A nanobody against ribosomal protein bS6

Our target is small ribosomal subunit protein bS6, from an unclassified Candidatus Omnitrophota bacterium: MKTENYEAMFIIKPDLEAGEKKKAIDLISDAITKDGGSIKDSAEWGKHRLAYKIKRFNDGLYILTHFNMPKDKVDKIKKIYNLNENILKTLIIIDENVTPSPQKTI

Our starting binder is this nanobody: QVQLQESGGGLVQAGGSLRLSCAASGRTSSIKTLGWFRQAPGTEREFVAAIFVNFDLPYYADSVKGRFTISIDKAKNTVYLQMNSLKPEDTAVYYCAANLYYTRGGDYDYWGQGTQVTVSS

Here is the predicted structure of the unmutated complex.
């Protein structure tokens, strides 16, 4: 099997209107599921001060997502996210912890 | 399997600054979050700040946002809390905590012994 477990932090613009926020969040999940991935969990951590300015923003809305996906599709979703102007930063790393976290603290 | 040792507490005047350190040892490569909590007498322990170790991304309680800065030196397995513009309400025992999972609450597996911070008026 060529799938892998991932953990990702997405930082989106902090002041999106509700419709645009929903579109950005839906794009995050849809890109994963469209190419054979599945979402294990996703949680908004809220708006937080960035360590440094990104695209003129000092704050961002943090979204932590755990997902499983074919390894050969991860670069594709990274490209999709990079092209979206409302996604300030995408960090995707392999989730090497085989004991999943059931944390749903929002 | 993870040991945490805090240092840097003390007495400071209101408006002053203090820097706390927490050295982690043991199975440090499995740590997902490192954080700081505090407890004043007669209160429950409350979240102060944490960092998502693998992402190098901090997260703060509203009460300390803009005044406190958490950072990590991965080579030393040490997390820091820079506390500026201190208020008497910041007086507490500060605890370092580590977890092998991502969490926002006080559900951490490993705890230090605490260090006292006292802010006088």
């Amino acid at each position: 099997m060529k799938t892998e477990n991932y953990e990702a932090m997405f930082i989106i613009k902090p002041d999106l209107e509700a419709g645009e926020k929903k579109k950005a969040i839906d794009l995050i999940s849809d890109a994963i599921t469209k190419d054979g991935g599945s979402i294990k969990d996703s949680a908004e951590w809220g708006k937080h001060r960035l360590a440094y300015k990104i695209k003129r923003f000092n704050d961002g809305l943090y979204i932590l997502t755990h997902f499983n996906m074919p390894k050969d599709k991860v670069d594709k979703i990274k490209k999709i996210y990079n092209l979206n102007e409302n996604i300030l930063k995408t960090l995707i790393i392999i989730d090497e912890n085989v004991t999943p976290s059931p944390q749903k603290t929002i | 399997q993870v040991q945490l040792q805090e240092s840097g507490g003390g007495l400071v005047q209101a408006g002053g600054s203090l820097r706390l350190s927490c050295a982690a040892s043991g199975r440090t490569s499995s740590i997902k979050t490192l954080g700081w909590f505090r407890q004043a007498p007669g209160t429950e322990r409350e979240f102060v700040a944490a960092i998502f170790v693998n992402f190098d991304l901090p997260y703060y309680a509203d009460s300390v946002k803009g005044r406190f800065t958490i950072s990590i030196d991965k080579a030393k397995n040490t997390v820091y809390l820079q506390m500026n513009s201190l208020k008497p309400e910041d007086t507490a025992v500060y605890y370092c905590a580590a977890n092998l999972y991502y969490t926002r609450g006080g559900d951490y597996d490993y705890w230090g012994q605490g260090t006292q911070v006292t802010v006088s008026s």

The site is a face of the target's beta sheet, together with the tail that runs on from D95. Here the target offers nonpolar side chains, including M9, W45, L64 and I93, beside the acidic E7. At the outset, the binder's CDR2 lies across the sheet, its CDR3 reaches E7, W45 and L64, and K32 in its CDR1 forms salt bridges with E7 and D95.

Both the structures and the changes in binding come from computer prediction, with nothing measured at the bench. Numbering runs sequentially along each chain, without an antibody scheme. Every substitution is in the binder, and each mutant is compared with the parent sequence, meaning the best design so far.

1. We begin with F52L in CDR2, where the phenylalanine rests against the target's M9 and W45. Predicted affinity is much higher, and this mutant becomes the parent sequence. The leucine keeps W45 but gives up M9, and in a shifted pose the binder's S30 hydrogen-bonds to target N97. The ring may have been too bulky to let the loop settle.

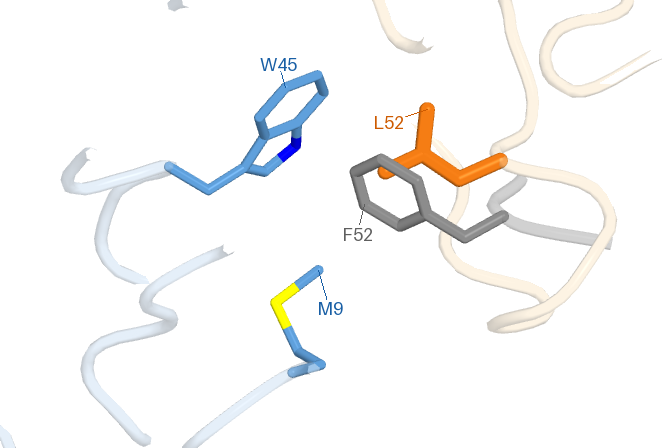
F52L near target M9 and W45, with the old side chain gray, the new one orange and target residues blue. Throughout, dashed lines are the polar contacts of just the one model drawn; only those that persist from model to model count as bonds in the text.

2. Next comes K32R/L57G/Y101N/R104K. The binder's K32 pairs with target E7 and D95, L57 touches H48 and Y62, Y101 grazes the target's K104, and R104 holds W45. Predicted affinity drops sharply. The mutant cannot be placed reliably, so we have no new contacts to read. Stripping away the leucine side chain could be costly, but any of the four substitutions might be responsible.

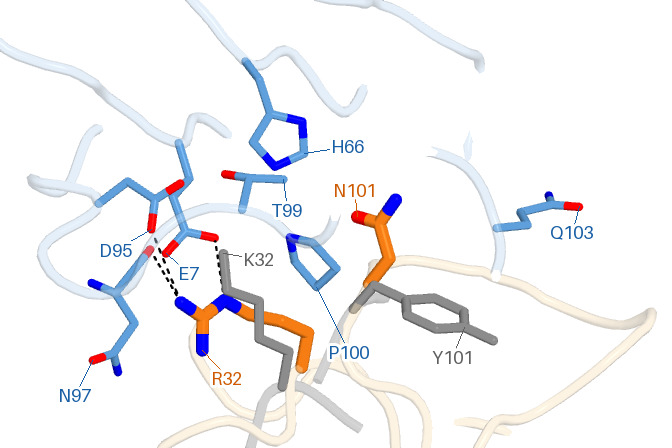
K32R and Y101N, with target residues including E7, D95 and N97.

3. L57Y, on its own, replaces the leucine that meets target H48 and Y62. Predicted affinity is much lower, and again no dependable pose emerges. Tyrosine is longer, flatter and more polar at its tip, and it probably fits this spot poorly.

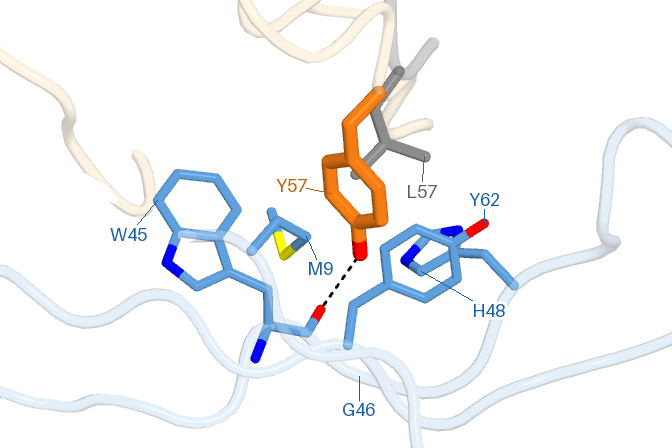
L57Y among target M9, W45, H48 and Y62.

4. G105P changes a CDR3 glycine that has no lasting contact with the target. The result is a large fall in predicted affinity. The proline makes no steady contact either, but the binder's S30 loses target N97 and its L57 loses H48, while N54 regains I93. The effect looks indirect: proline may forbid a backbone shape that the loop needs.

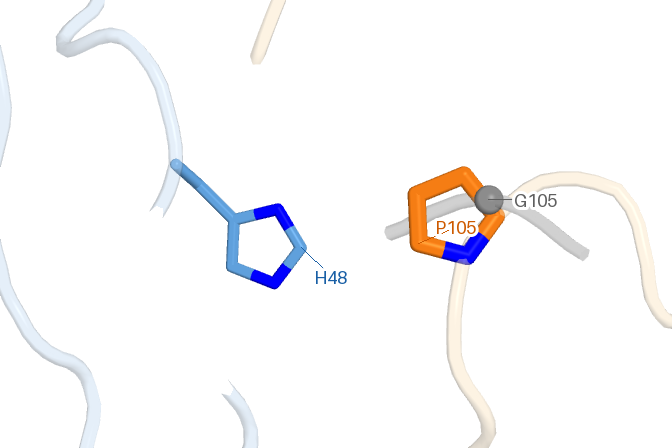
G105P near target H48, with the old binder laid onto the new pose.

5. With L52I, we swap the leucine against target W45 for its isomer. Predicted affinity is lower. Isoleucine keeps W45 and adds L64, but the binder's S30 loses its bond to N97 and its Y102 comes off W45. Branching next to the backbone may be awkward here, even with the extra contact.

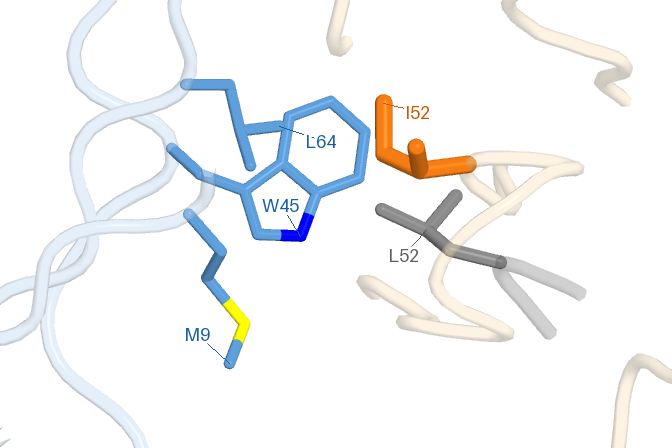
L52I beside target M9, W45 and L64.

6. Now consider L52A/Y101S/R104K. The binder's L52 and R104 both lie against target W45, R104 also bonds to its backbone, and Y101 only brushes the target's tail. This mutant has higher predicted affinity and becomes the parent sequence. The pose shifts: A52 still reaches W45, binder T33 joins it, and S101 sits lightly by target D41. The new lysine hydrogen-bonds to the backbone of both E44 and W45. Smaller side chains may let the binder sit closer, though we cannot credit any one substitution.

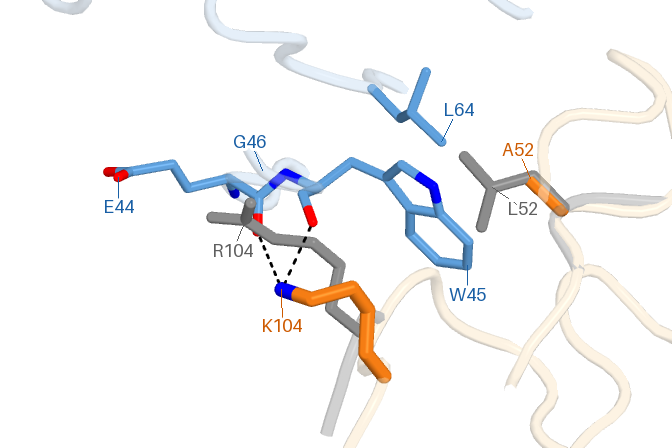
R104K and L52A near target E44, W45 and L64, with the old binder laid onto the new pose.

7. In L57F/Y59H/Y102R/K104R, the old L57 touches target W45, Y62 and L64, Y59 leans on W45, and K104 bonds to the backbone of E44 and W45. The binder's Y102 hydrogen-bonds to E7 and D41 and covers L64, T65 and H66. Predicted affinity falls a long way. F57, H59 and R104 all keep contact with W45, but R102 only skims D41. The vacated patch around L64 is a likely cost, as is the loss of L64 from position 57.

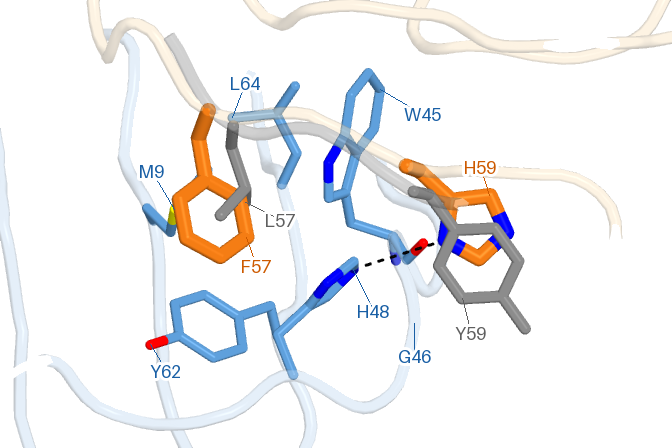
L57F and Y59H with target W45, H48, Y62 and L64.

8. L57E/Y59Q/Y102R revisits the binder residues that cover target W45, Y62 and the stretch from L64 to H66. Here too, predicted affinity is far lower. R102 engages only D41, Q59 stays with W45, and E57 lies against M9 and Y62 but loses L64. Charged side chains are probably poor replacements on this largely nonpolar surface, even with acidic residues near the arginine.

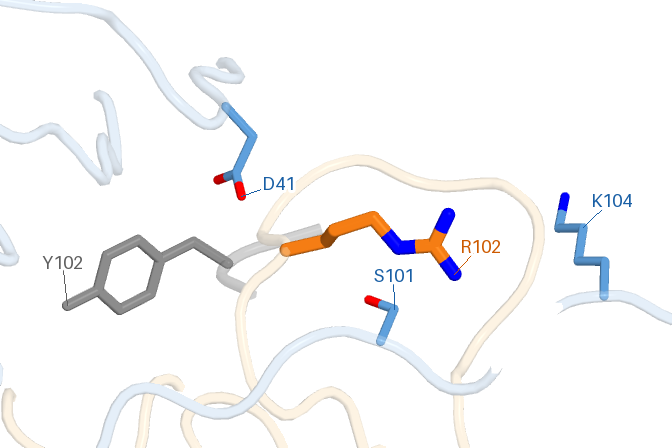
Y102R with target D41, S101 and K104, the old binder laid onto the new pose.

9. We return to L57Y in the current parent sequence, where the leucine touches target W45, Y62 and L64 and makes a backbone hydrogen bond to W45. Predicted affinity is again much lower. The tyrosine meets H48 and Y62, but gives up L64 and all contact with W45. Apparently the ring cannot tuck in where leucine does.

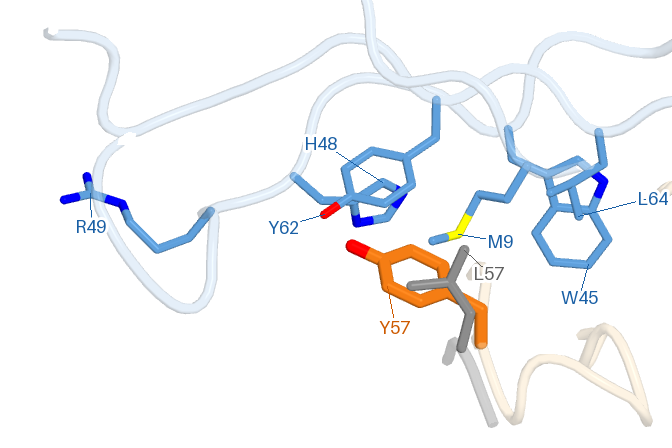
L57Y with target M9, W45, H48, Y62 and L64.

10. The next mutant is S29G/I51F/S101G/Y102F. The binder's S29 hydrogen-bonds to target N97, I51 and S101 have only glancing contacts, and Y102 bonds to E7 while covering L64 through H66. Predicted affinity rises, giving us a new parent sequence. F102 loses the hydrogen bond to E7 but keeps the packing and the backbone bond to D41, while G29, F51 and G101 hardly touch the target. Elsewhere, binder L57 gains M9 and D109 gains target P102. The ring at 102 seems to matter more than its hydroxyl, although the gain belongs to the set.

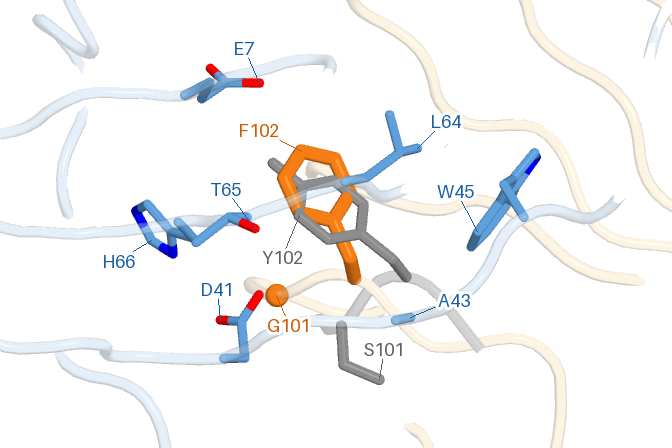
Y102F and S101G with target E7, D41, L64, T65 and H66.

11. P58W/G101S/F102S alters a proline whose backbone bonds to target H48, a glycine at the fringe, and the ring over E7, L64, T65 and H66. We see much lower predicted affinity. W58 adds packing with H48, and S101 remains marginal. S102 makes new hydrogen bonds but keeps only L64 of the old patch, and binder L57 loses M9 and its bond to W45. Polar contacts probably cannot replace the area that the ring buried.

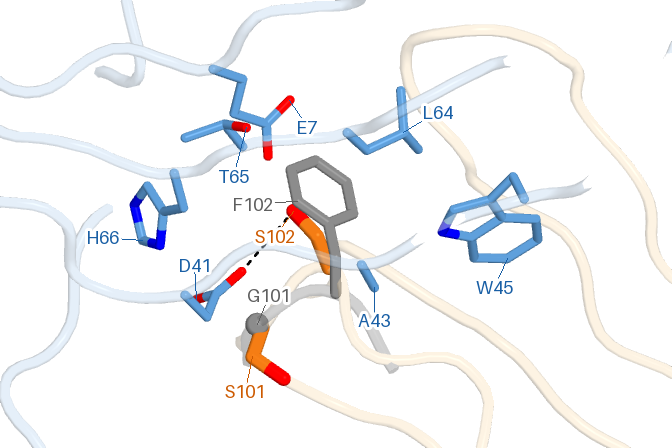
F102S and G101S with target E7, D41, W45, L64 and H66.

12. A50V enlarges a CDR2 alanine that sits against target W45. Predicted affinity goes down. Valine still touches W45, but the binder's P58 loses its bond to H48 and Y59 loses G46, despite a new salt bridge from K32 to E7. The added bulk may push this part of CDR2 away.

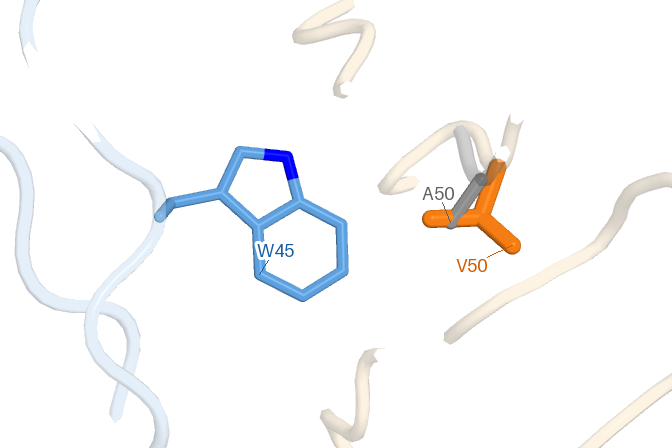
A50V beside target W45.

13. In S30V/F51Y/Y59L, the old S30 is only just in reach of target N97 and T99, F51 grazes W45, and Y59 covers W45 and G46. The mutant comes out lower in predicted affinity. V30 and Y51 stay peripheral, L59 keeps only W45, and the binder's K104 loses its hold on E44 and W45. A weaker grip on that strand is a plausible cause, though no single substitution is isolated.

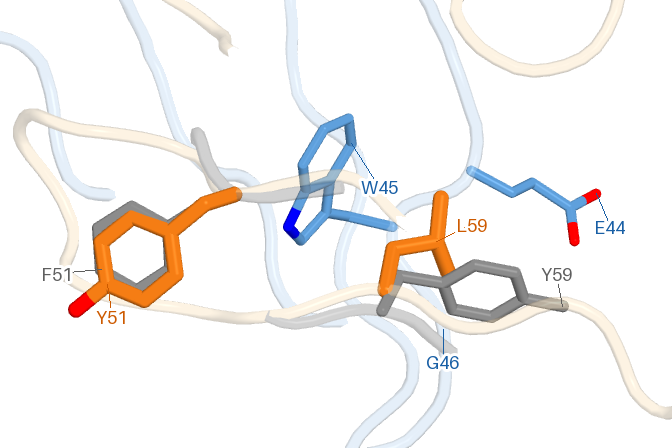
Y59L and F51Y near target E44, W45 and G46.

14. Now take N54D/L57F/D109G. The binder's N54 hydrogen-bonds to target E7, L57 nestles among M9, W45, H48, Y62 and L64, and D109 touches target P102. Predicted affinity is far lower. In a different pose, D54 leaves E7 for L91, F57 loses M9 and L64, and G109 merely brushes the tail. Repulsion between aspartate and E7 may add to the poor fit of a ring at 57.

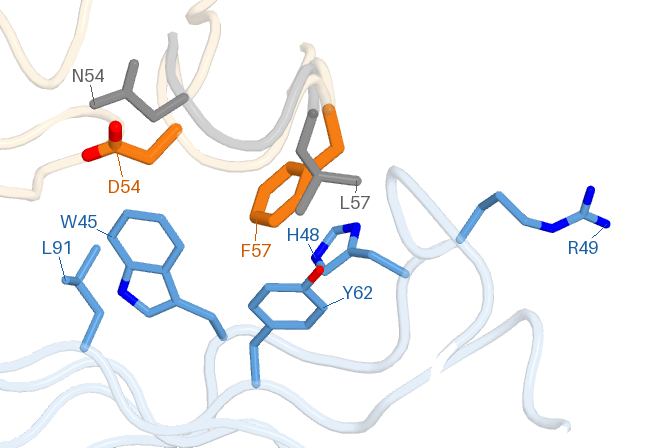
L57F and N54D with target W45, H48, Y62 and L91, the old binder laid onto the new pose.

15. G29S/F102Y/K104R restores three starting residues. At present G29 is loosely near target N97, F102 covers E7 and L64 through H66, and K104 holds E44 and W45. Predicted affinity declines. S29 meets N97, Y102 recovers its bond to E7, and R104 keeps the lysine's contacts. Those local contacts do not explain the decline, but farther away the binder's T33, P58 and Y59 lose W45, H48 and G46, respectively.

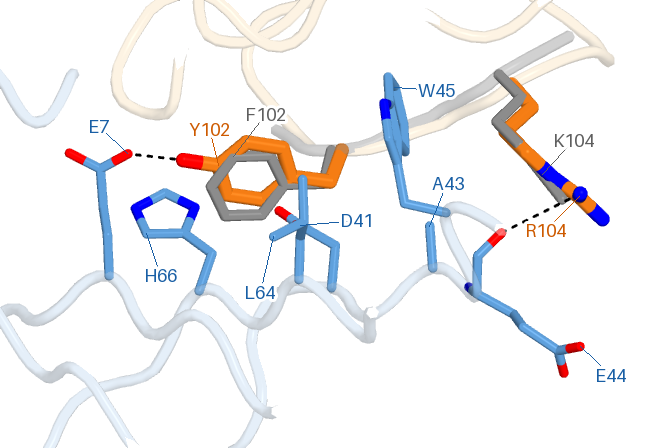
F102Y and K104R with target E7, E44, W45, L64 and H66.

16. K32L/F55W/P58S/D109L changes the lysine paired with target D95 and the phenylalanine spanning E7, A8, M9, L64, L91 and I93. It also replaces the residues that meet target H48 and P102. Predicted affinity is essentially unchanged, and we keep the parent sequence. W55 covers the same patch and adds a hydrogen bond to E7, while S58 preserves the backbone bond to H48. L32 loses the salt bridge, and L109 has no stable contact. These substitutions may each be tolerated, or gains may offset losses.

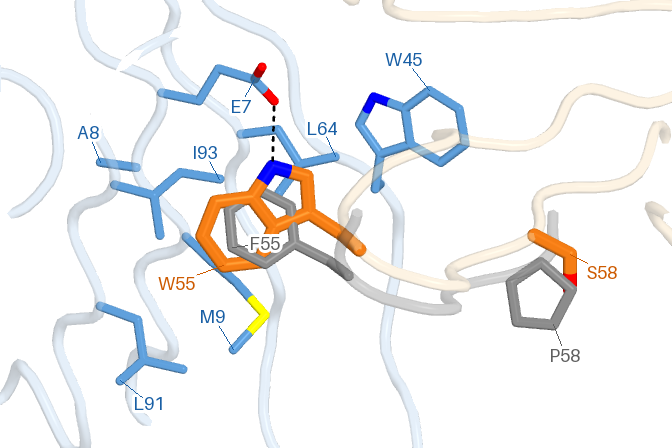
F55W and P58S with target E7, M9, W45, L64, L91 and I93.

17. G29S/A52F/F102Y/K104R repeats mutant 15, at the residues facing target N97, L64 and E44, and also replaces the alanine against W45. Predicted affinity is much lower, with no trustworthy pose. Mutant 15 suffers less and differs only at 52, so the phenylalanine probably crowds W45, consistent with our first substitution.

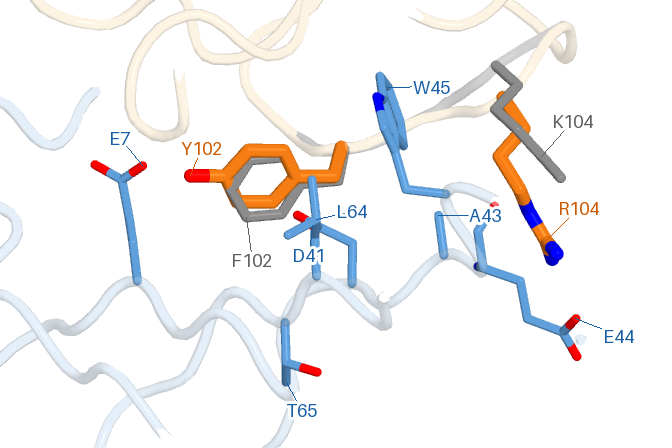
F102Y and K104R with target E7, E44, W45 and L64, the mutant laid onto the earlier design's pose.

The best design overall is mutant 10, which carries S29G/I51F/F52A/Y101G/Y102F/R104K relative to the start. Its predicted affinity is much higher than the starting nanobody's, and its interface is modelled with confidence: QVQLQESGGGLVQAGGSLRLSCAASGRTGSIKTLGWFRQAPGTEREFVAAFAVNFDLPYYADSVKGRFTISIDKAKNTVYLQMNSLKPEDTAVYYCAANLGFTKGGDYDYWGQGTQVTVSS

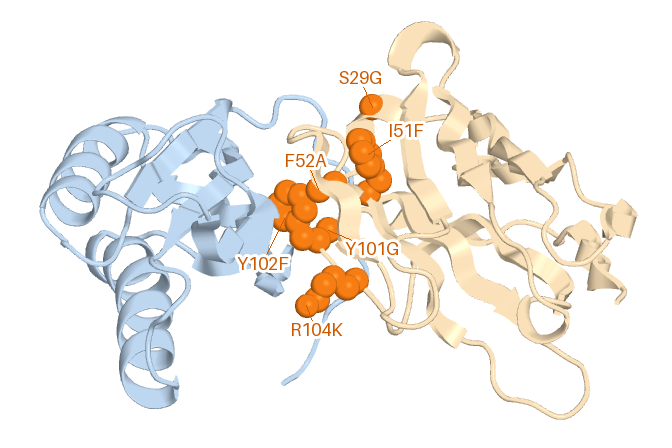
The final complex, with the target pale blue, the binder pale orange and side chains that differ from the start as orange spheres.

So what does this target want? The predictions favor a close, mostly nonpolar fit around its W45, M9 and L64. Facing W45, the binder does best with alanine at 50 and something small at 52, where leucine beats phenylalanine and isoleucine, and alanine appears in the best design. They favor leucine at 57, and an aromatic ring at 102 over target L64 through H66, with no need for a hydroxyl. The ring at binder position 55 covers target M9, L91 and I93, and tryptophan seems acceptable there.

Around that core, the favored design places N54 by target E7, Y59 over W45 and G46, and K104 against the backbone of E44, though these are changed only in combinations. The salt bridge from binder K32 to target D95 may be dispensable.

The predictions argue against added bulk at 50 or 52, tyrosine at 57 and proline at 105. Less directly, they disfavor other replacements at 57, arginine or serine at 102, and an acid facing E7. Extra hydrogen bonds do not appear to make up for lost packing on this sheet.